Mutations in a nanobody designed against a putative sterol carrier protein

The target is a putative sterol carrier protein from Rhodobacterales.

Target sequence: MCIIGAVHGMSNILQNFIEVLDPRVRGVLRGTAKLILEGEGTVMMDADGARLGDGEADVILKASETVFRAIMDGSQNPVMAYMNGKLKLEGSPQRALKVSAILTGK

Starting nanobody, numbered sequentially along the chain: QVQLQESGGGLVQAGGSLRLSCAASGSILDDIFVGWYRQAPGKQREFVAISVLTLKYYAGSVKGRFTISRDNAKNTVYLQMNSLEPEDTAVYYCNVKINNENYWGQGTQVTVSA

The two are predicted to dock like this:
Amino acid sequence: MCIIGAVHGMSNILQNFIEVLDPRVRGVLRGTAKLILEGEGTVMMDADGARLGDGEADVILKASETVFRAIMDGSQNPVMAYMNGKLKLEGSPQRALKVSAILTGK
Amino acid sequence: QVQLQESGGGLVQAGGSLRLSCAASGSILDDIFVGWYRQAPGKQREFVAISVLTLKYYAGSVKGRFTISRDNAKNTVYLQMNSLEPEDTAVYYCNVKINNENYWGQGTQVTVSA
């Protein structure tokens, strides 16, 4: 964890996402979700937290770093991002909405 | 492919009401993202209302005046527009998003006269 976050801007981006999202998903998220940050990499999430990885997931959300950060800080409504094509979704819309709410921290 | 057809537009005086309908050729279940957008002459298309499951979102300019709803048995989405203002004049488009793909109707003209 710490070694990855200390080296490059690319690993710092994903490490920062993990640090923010880990406490938000721990004990809350049911099943497995994957965030694909376009051009950066992937973050896996479940009830045990957030981490680097690229495995199977029940819900996949794909967007740019900028879009995900806007969702996470509350300046971008995730439903609107999806409708406008800024966010792509694979899996159940019901599950995706729950994951999106967790991303927002509400 | 889902085909959408809007209806219910027309000319109405300020303060009046209209109900737009959007008939879909395929099933529109509660977990399908549906919406209404509008485009005034010389402007970009703008968000009006979105519905998915129990969630509804409205543009600030129409909040409290417009209501999105749907009748899944009829595969139809509605937009109830009350307290219409001249600034609401636009072509209104129905939108459905399924599996990351947008489907749009042809649009229906709403004209609000002073």

All structures and binding effects described here are computed predictions, not measurements.

With Asp31Ser, Leu53Val and Leu55Glu introduced into the starting design, predicted binding goes down, and the mutations are not kept. Binder Asp31 rests against target Pro93 and binder Leu55 against target Leu97, but neither replacement makes a steady contact. Binder Leu53 covers target Gln94 and Leu97, whereas the shorter valine only grazes Gln94. Reduced packing is the likely cause, though no single mutation can be blamed.

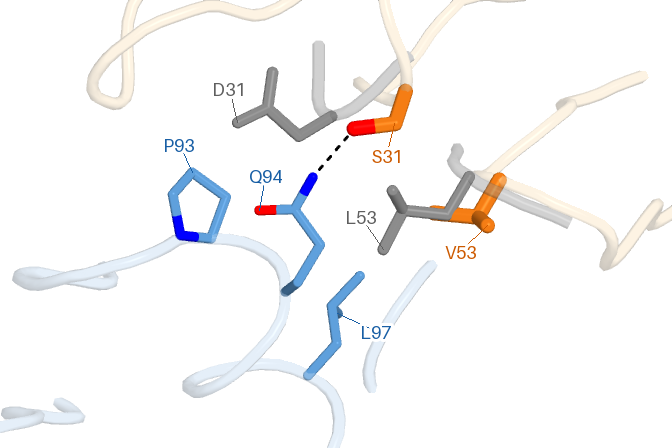
Leu53Val and Asp31Ser beside target Pro93, Gln94 and Leu97, with old side chains in gray, new ones in orange and target residues in blue. In every panel, a dashed line is a polar contact in that particular model; a bond that most other predictions lack is treated as absent in the text.

As a variant of the starting design, Asn99Val is predicted to be a weaker binder and is set aside. At this CDR3 position, asparagine and valine both just brush target Tyr82, so the contacts do not explain the decline.

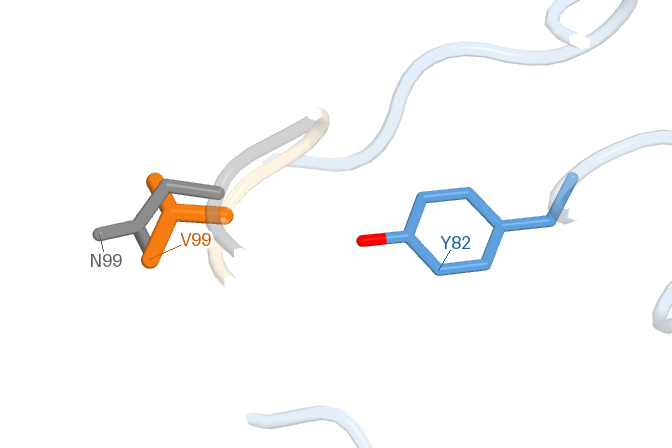
Asn99Val beside target Tyr82.

The next mutant carries Asn95Val at the base of CDR3. It is predicted to bind more strongly than the starting design and becomes the best design so far. The asparagine scarcely reaches target Met83, while valine packs against it, plausibly giving the methionine a better, nonpolar partner. Hydrogen bonding to the Met83 backbone also passes from binder Lys97 to binder Asn102.

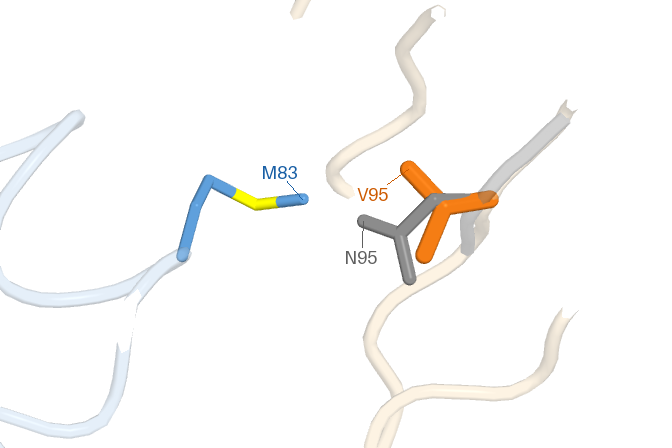
Asn95Val next to target Met83.

When Val52Arg is added in CDR2, predicted binding falls sharply. Valine lies against target Leu97, but arginine meets target Pro93 and Gln94 instead. Binder Asp31 and Phe33 lose their contacts with Pro93, and binder Leu53 loses Gln94. The long, charged side chain appears to displace its neighbours while giving up a hydrophobic contact of its own, and Val52 is retained.

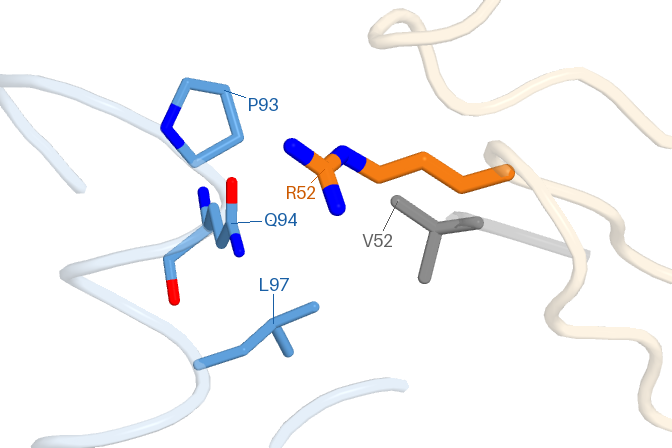
Val52Arg with target Pro93, Gln94 and Leu97.

The mutant combining Phe33Trp, Leu53Ile and Asn100Arg is expected to be a far weaker binder than the best design so far and is dropped. Beforehand, binder Phe33 sits among target Val79, Tyr82, Met83, Pro93 and Leu97, and binder Leu53 touches target Gln94. Binder Asn100 lies against target Lys88 and hydrogen-bonds to the backbone of target Leu89. The mutant cannot be placed reliably on the target, so its contacts and the responsible mutation are unknown.

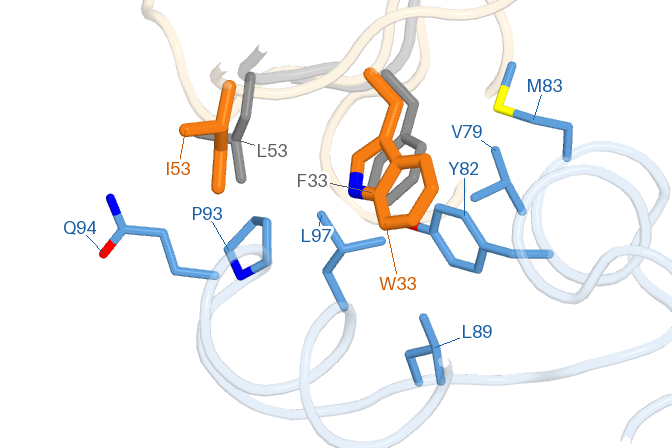
Phe33Trp and Leu53Ile with target residues including Val79, Tyr82, Met83, Gln94 and Leu97.

Asp31Met, Thr54Asp and Asn99Asp are evaluated together. This mutant is predicted to bind about as strongly as the best design so far and does not replace it. Methionine loses the contact that binder Asp31 makes with target Pro93, position 54 still has no steady partner, and position 99 still only skims target Tyr82. Binder Ile32 picks up Pro93, target Val79 passes from binder Phe33 to binder Val52, and binder Val95 loses target Met83. These gains and losses may roughly cancel.

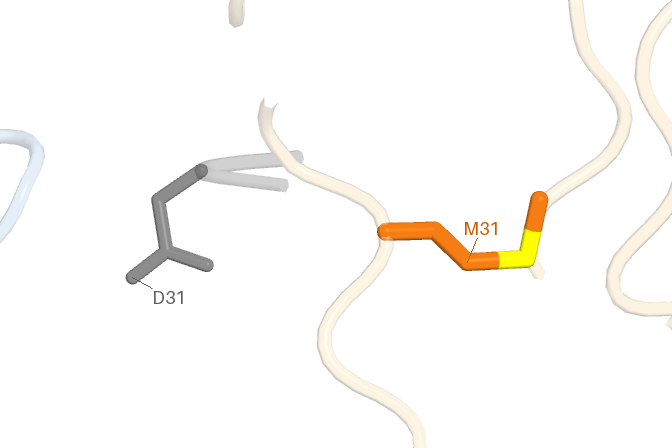
Asp31Met, with the earlier binder laid onto the new pose and no target residue near enough to draw.

With Leu53Arg in CDR2, modelled binding decreases, so leucine stays. Both side chains pack against target Gln94, and the differences lie elsewhere. Binder Phe33 loses target Val79, binder Ile50 loses target Met80, and framework Tyr37 no longer hydrogen-bonds to target Asn84. This suggests that arginine shifts how the whole nanobody sits, even though the local contact survives.

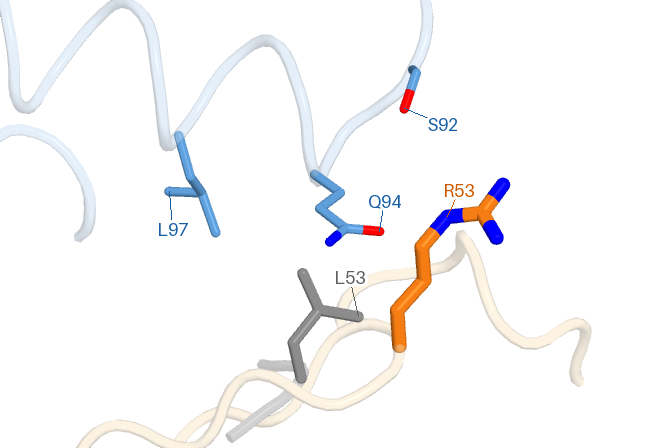
Leu53Arg near target Ser92, Gln94 and Leu97.

As a variant of the best design so far, the mutant with Tyr57Ile, Lys97Asn and Asn102Leu is predicted to be a stronger binder, and all three mutations are carried forward. In CDR2, Ile57 keeps the tyrosine's contact with target Val79 but not with target Asn77. In CDR3, Asn97 preserves the lysine's packing against target Tyr82 and Met83 and its hydrogen bond to the Tyr82 backbone, and it also bonds to the Tyr82 side chain. Binder Leu102 packs against Met83 in place of a hydrogen bond to its backbone. Elsewhere, binder Leu53 gains target Pro93 and binder Leu55 loosens from target Leu97. A closer polar fit at Tyr82 and more nonpolar cover for Met83 could explain the gain, but the individual contributions are not separated.

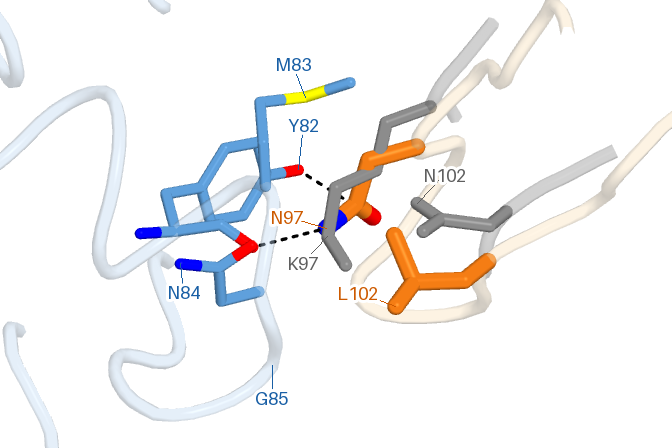
Lys97Asn and Asn102Leu with target Tyr82, Met83, Asn84 and Gly85.

When Asn97Pro is made in this new design, predicted binding drops steeply, and Asn97 is kept. Proline still touches target Tyr82 but loses the hydrogen bonding to it and the packing against target Met83. Binder Asp31 and Leu53 also release target Pro93, while binder Ile32 moves onto target Pro93 and Gln94. Proline cannot donate a hydrogen bond and restricts the backbone, and either property may contribute.

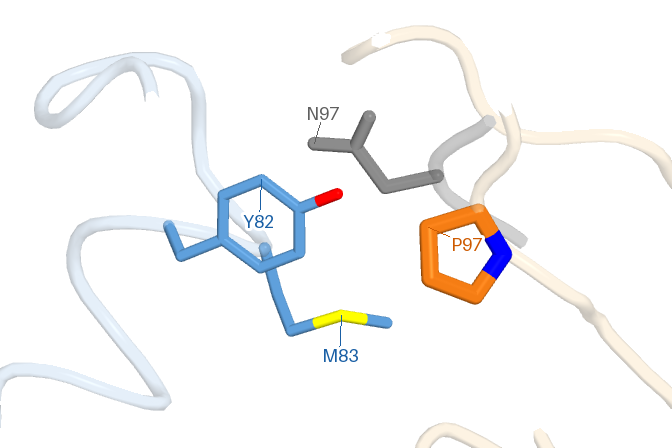
Asn97Pro beside target Tyr82 and Met83.

The Val52Pro mutant is computed to be a much weaker binder than the best design so far and is discarded. Valine's contact with target Leu97 disappears, and proline finds no steady partner. Binder Asp31, Ile50 and Val95 lose target Pro93, Val79 and Met83, respectively. Such widespread losses suggest that proline reshapes CDR2 and unsettles the wider interface.

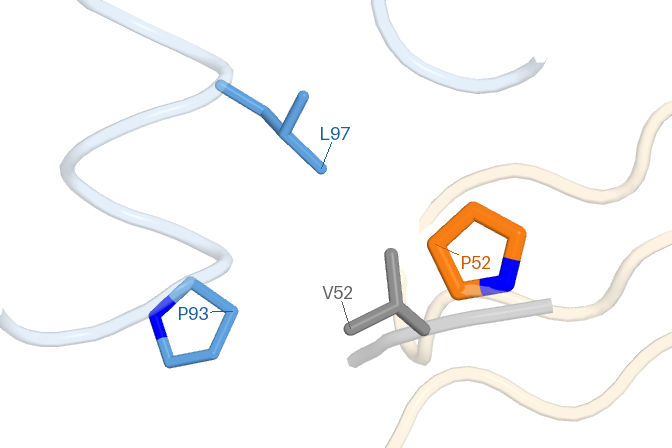
Val52Pro with target Pro93 and Leu97.

Leu53Gly is evaluated next. This mutant is predicted to bind more weakly than the best design so far and is not adopted. Leucine packs against target Pro93 and Gln94, whereas glycine, lacking a side chain, makes no lasting contact. With no other change in contacts, the leucine's own packing appears to be useful.

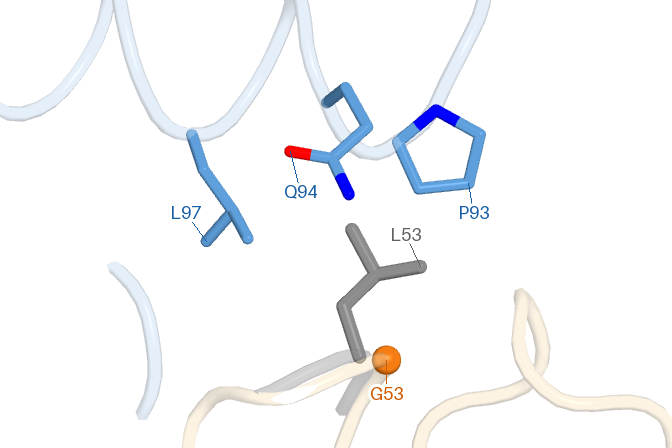
Leu53Gly near target Pro93, Gln94 and Leu97.

With Asn97Phe, predicted binding declines greatly, and asparagine again stays. No dependable arrangement of the complex emerges, so the new contacts cannot be described. The phenylalanine side chain cannot reproduce the hydrogen bonding to target Tyr82 and may be too bulky beside target Met83. Together with the proline result, this points to a need for a hydrogen-bond donor at binder position 97.

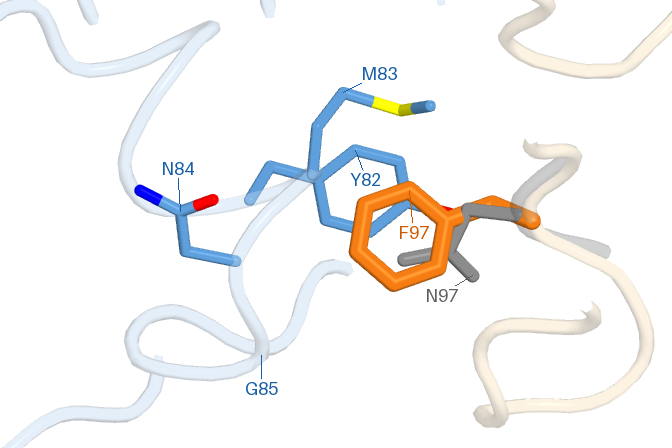
Asn97Phe laid onto the earlier design's pose, with target Tyr82, Met83, Asn84 and Gly85.

A variant carrying Phe33Trp, Gly35Trp and Asn100Tyr is expected to be a far weaker binder than the best design so far and is rejected. Its position on the target is also uncertain. The mutations remove the Phe33 ring that lies against target Val79, Tyr82, Met83 and Leu97, and the Asn100 side chain that bonds to the backbone of target Leu89. They also put a large ring where Gly35 just reaches target Met83. Crowding is plausible but cannot be assigned to one site.

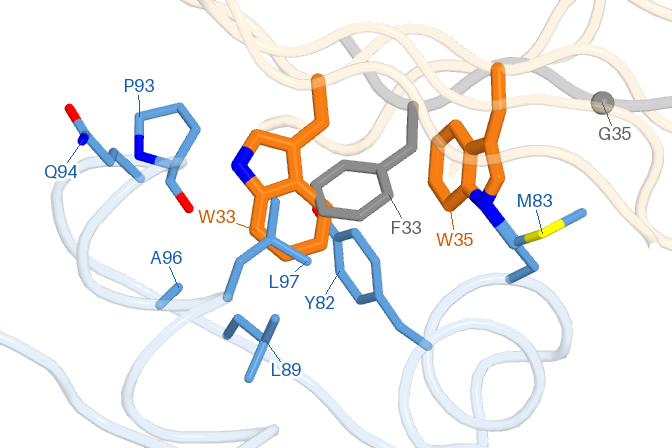
Phe33Trp and Gly35Trp with target residues including Tyr82, Met83, Leu89, Pro93 and Leu97.

Another mutant combines Gly35Ala, Leu53Val and Leu102Pro. It is predicted to bind much more weakly than the best design so far and is not kept. Alanine, like glycine, makes only marginal contact with target Met83. Valine holds target Gln94 but loses target Pro93, and proline merely grazes Met83 where leucine packed against it. Thinner cover at both sites may account for the loss, as may a backbone constraint from proline.

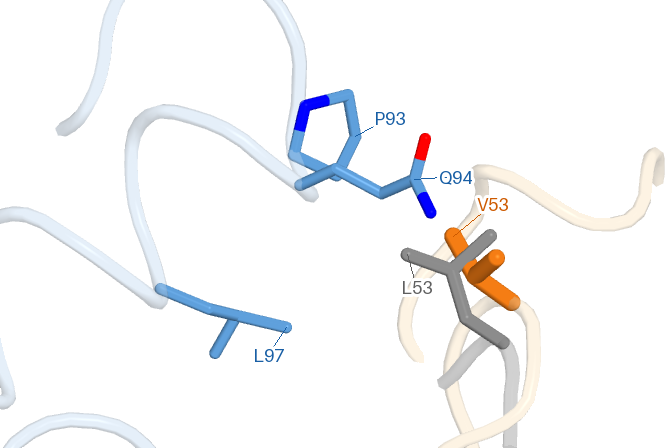
Leu53Val beside target Pro93, Gln94 and Leu97.

With Asp31Leu, Phe33Met and Leu55Trp, computed binding falls a long way, and the best design so far is unchanged. Before mutation, binder Asp31 contacts target Pro93, binder Phe33 spans the hydrophobic patch around target Tyr82, and binder Leu55 lightly touches target Val79 and Leu97. The mutant has no trustworthy pose to compare. Flexible methionine may be a poor substitute for the flat ring, but the other mutations could matter as much.

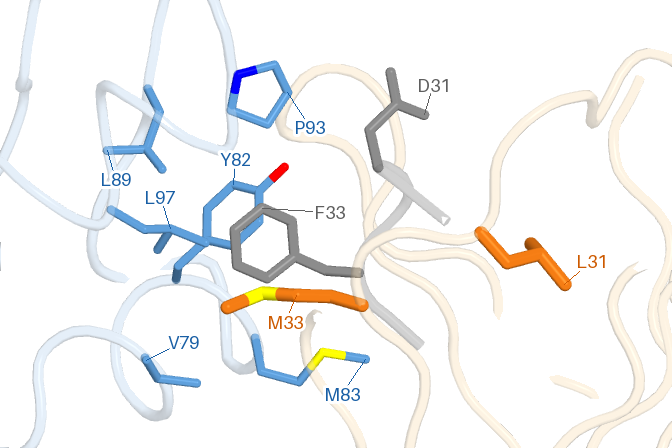
Phe33Met and Asp31Leu with target Val79, Tyr82, Met83, Leu89, Pro93 and Leu97.

As a variant of the best design so far, the mutant with Leu53Phe, Asn97Lys and Leu102Asn is predicted to be a weaker binder and is set aside. Phenylalanine keeps target Pro93 and Gln94 and adds target Leu97. The restored lysine lacks the hydrogen bond to the side chain of target Tyr82, and the restored asparagine trades packing against target Met83 for a bond to its backbone. Binder Ile50 also loses target Val79. The result is consistent with a benefit from binder Asn97 and Leu102, although the simultaneous change at position 53 prevents a clean test.

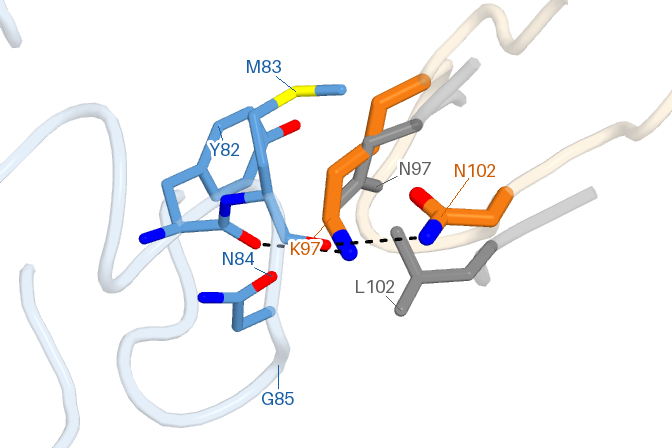
Asn97Lys and Leu102Asn beside target Tyr82, Met83, Asn84 and Gly85.

Gly35Ser, Ile50Leu and Asn99Leu are tested together. The mutant is predicted to bind far more weakly than the best design so far and is dropped. In CDR2, Leu50 retains target Val79 and Met83 but loses the isoleucine's contact with target Met80, and binder Leu53 slips off target Pro93. Binder positions 35 and 99 remain in only faint contact with target Met83 and Tyr82, respectively. These modest changes do not fully explain so large a decline.

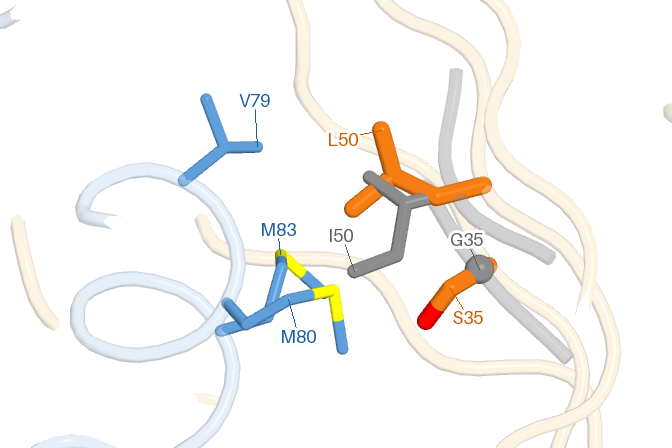
Ile50Leu and Gly35Ser with target Val79, Met80 and Met83.

With Phe33Trp, Leu55Asn and Asn99Val, predicted binding goes down sharply, and none of them is retained. Tryptophan keeps target Val79, Tyr82 and Leu97 and reaches target Leu89 and Pro93, but it loses target Met83, as do binder Val95 and Leu102. Binder Asn55 only brushes target Leu97, and binder Val99 only brushes target Tyr82 and Pro93. The larger ring may lift the nanobody away from Met83, although Asn99Val was already unfavorable on its own and could share responsibility.

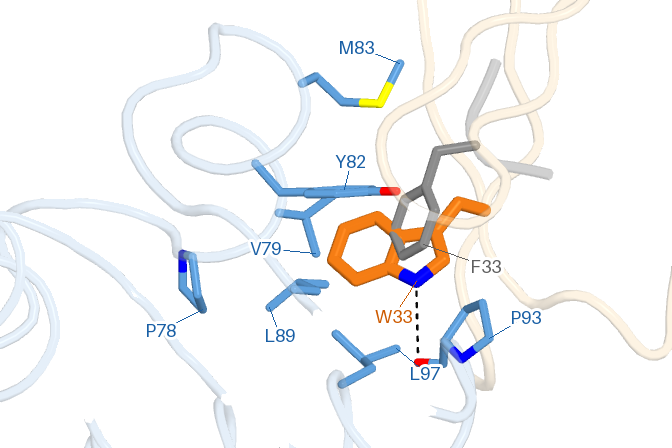
Phe33Trp among target Pro78, Val79, Tyr82, Met83, Leu89, Pro93 and Leu97.

The best design overall carries Tyr57Ile, Asn95Val, Lys97Asn and Asn102Leu. It is predicted to bind far better than the starting design, and its interface is modelled with confidence.

Final sequence: QVQLQESGGGLVQAGGSLRLSCAASGSILDDIFVGWYRQAPGKQREFVAISVLTLKIYAGSVKGRFTISRDNAKNTVYLQMNSLEPEDTAVYYCVVNINNELYWGQGTQVTVSA

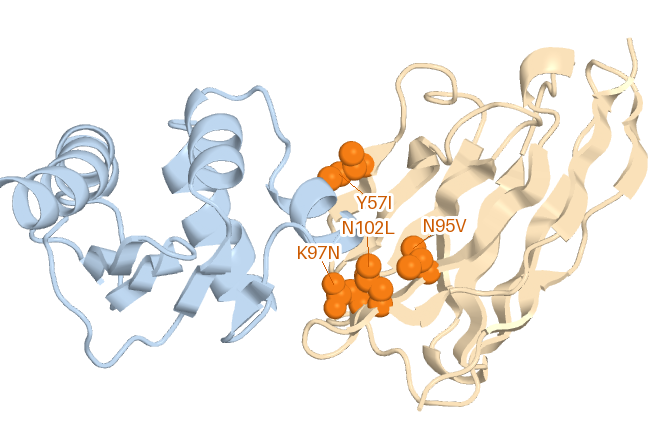
The whole final complex, with the target in pale blue, the binder in pale orange and side chains that differ from the start as orange spheres.

The predictions favor a binder that covers target Val79, Met80, Tyr82, Met83 and Leu97 with closely fitting nonpolar side chains. Binder Phe33 spans most of this patch, supported by Phe47, Ile50, Val52 and Ile57, while binder Val95 and Leu102 add cover for target Met83. Of the retained mutations, only Asn95Val shows a benefit in isolation. At target Pro93 and Gln94, binder Leu53 is favored over glycine or arginine, while the contact from binder Asp31 appears replaceable.

Polar side chains are favored where they have a specific partner: binder Asn97 with target Tyr82, binder Tyr37 with target Asn84, and binder Asn100 with the backbone of target Leu89. The predictions argue against arginine or proline at binder position 52, proline or phenylalanine at 97, and valine at 99. Every mutant that replaces binder Phe33, Gly35 or Asn100 also fares far worse, though always alongside other mutations, so these residues are best left in place and the packing around target Met83 preserved.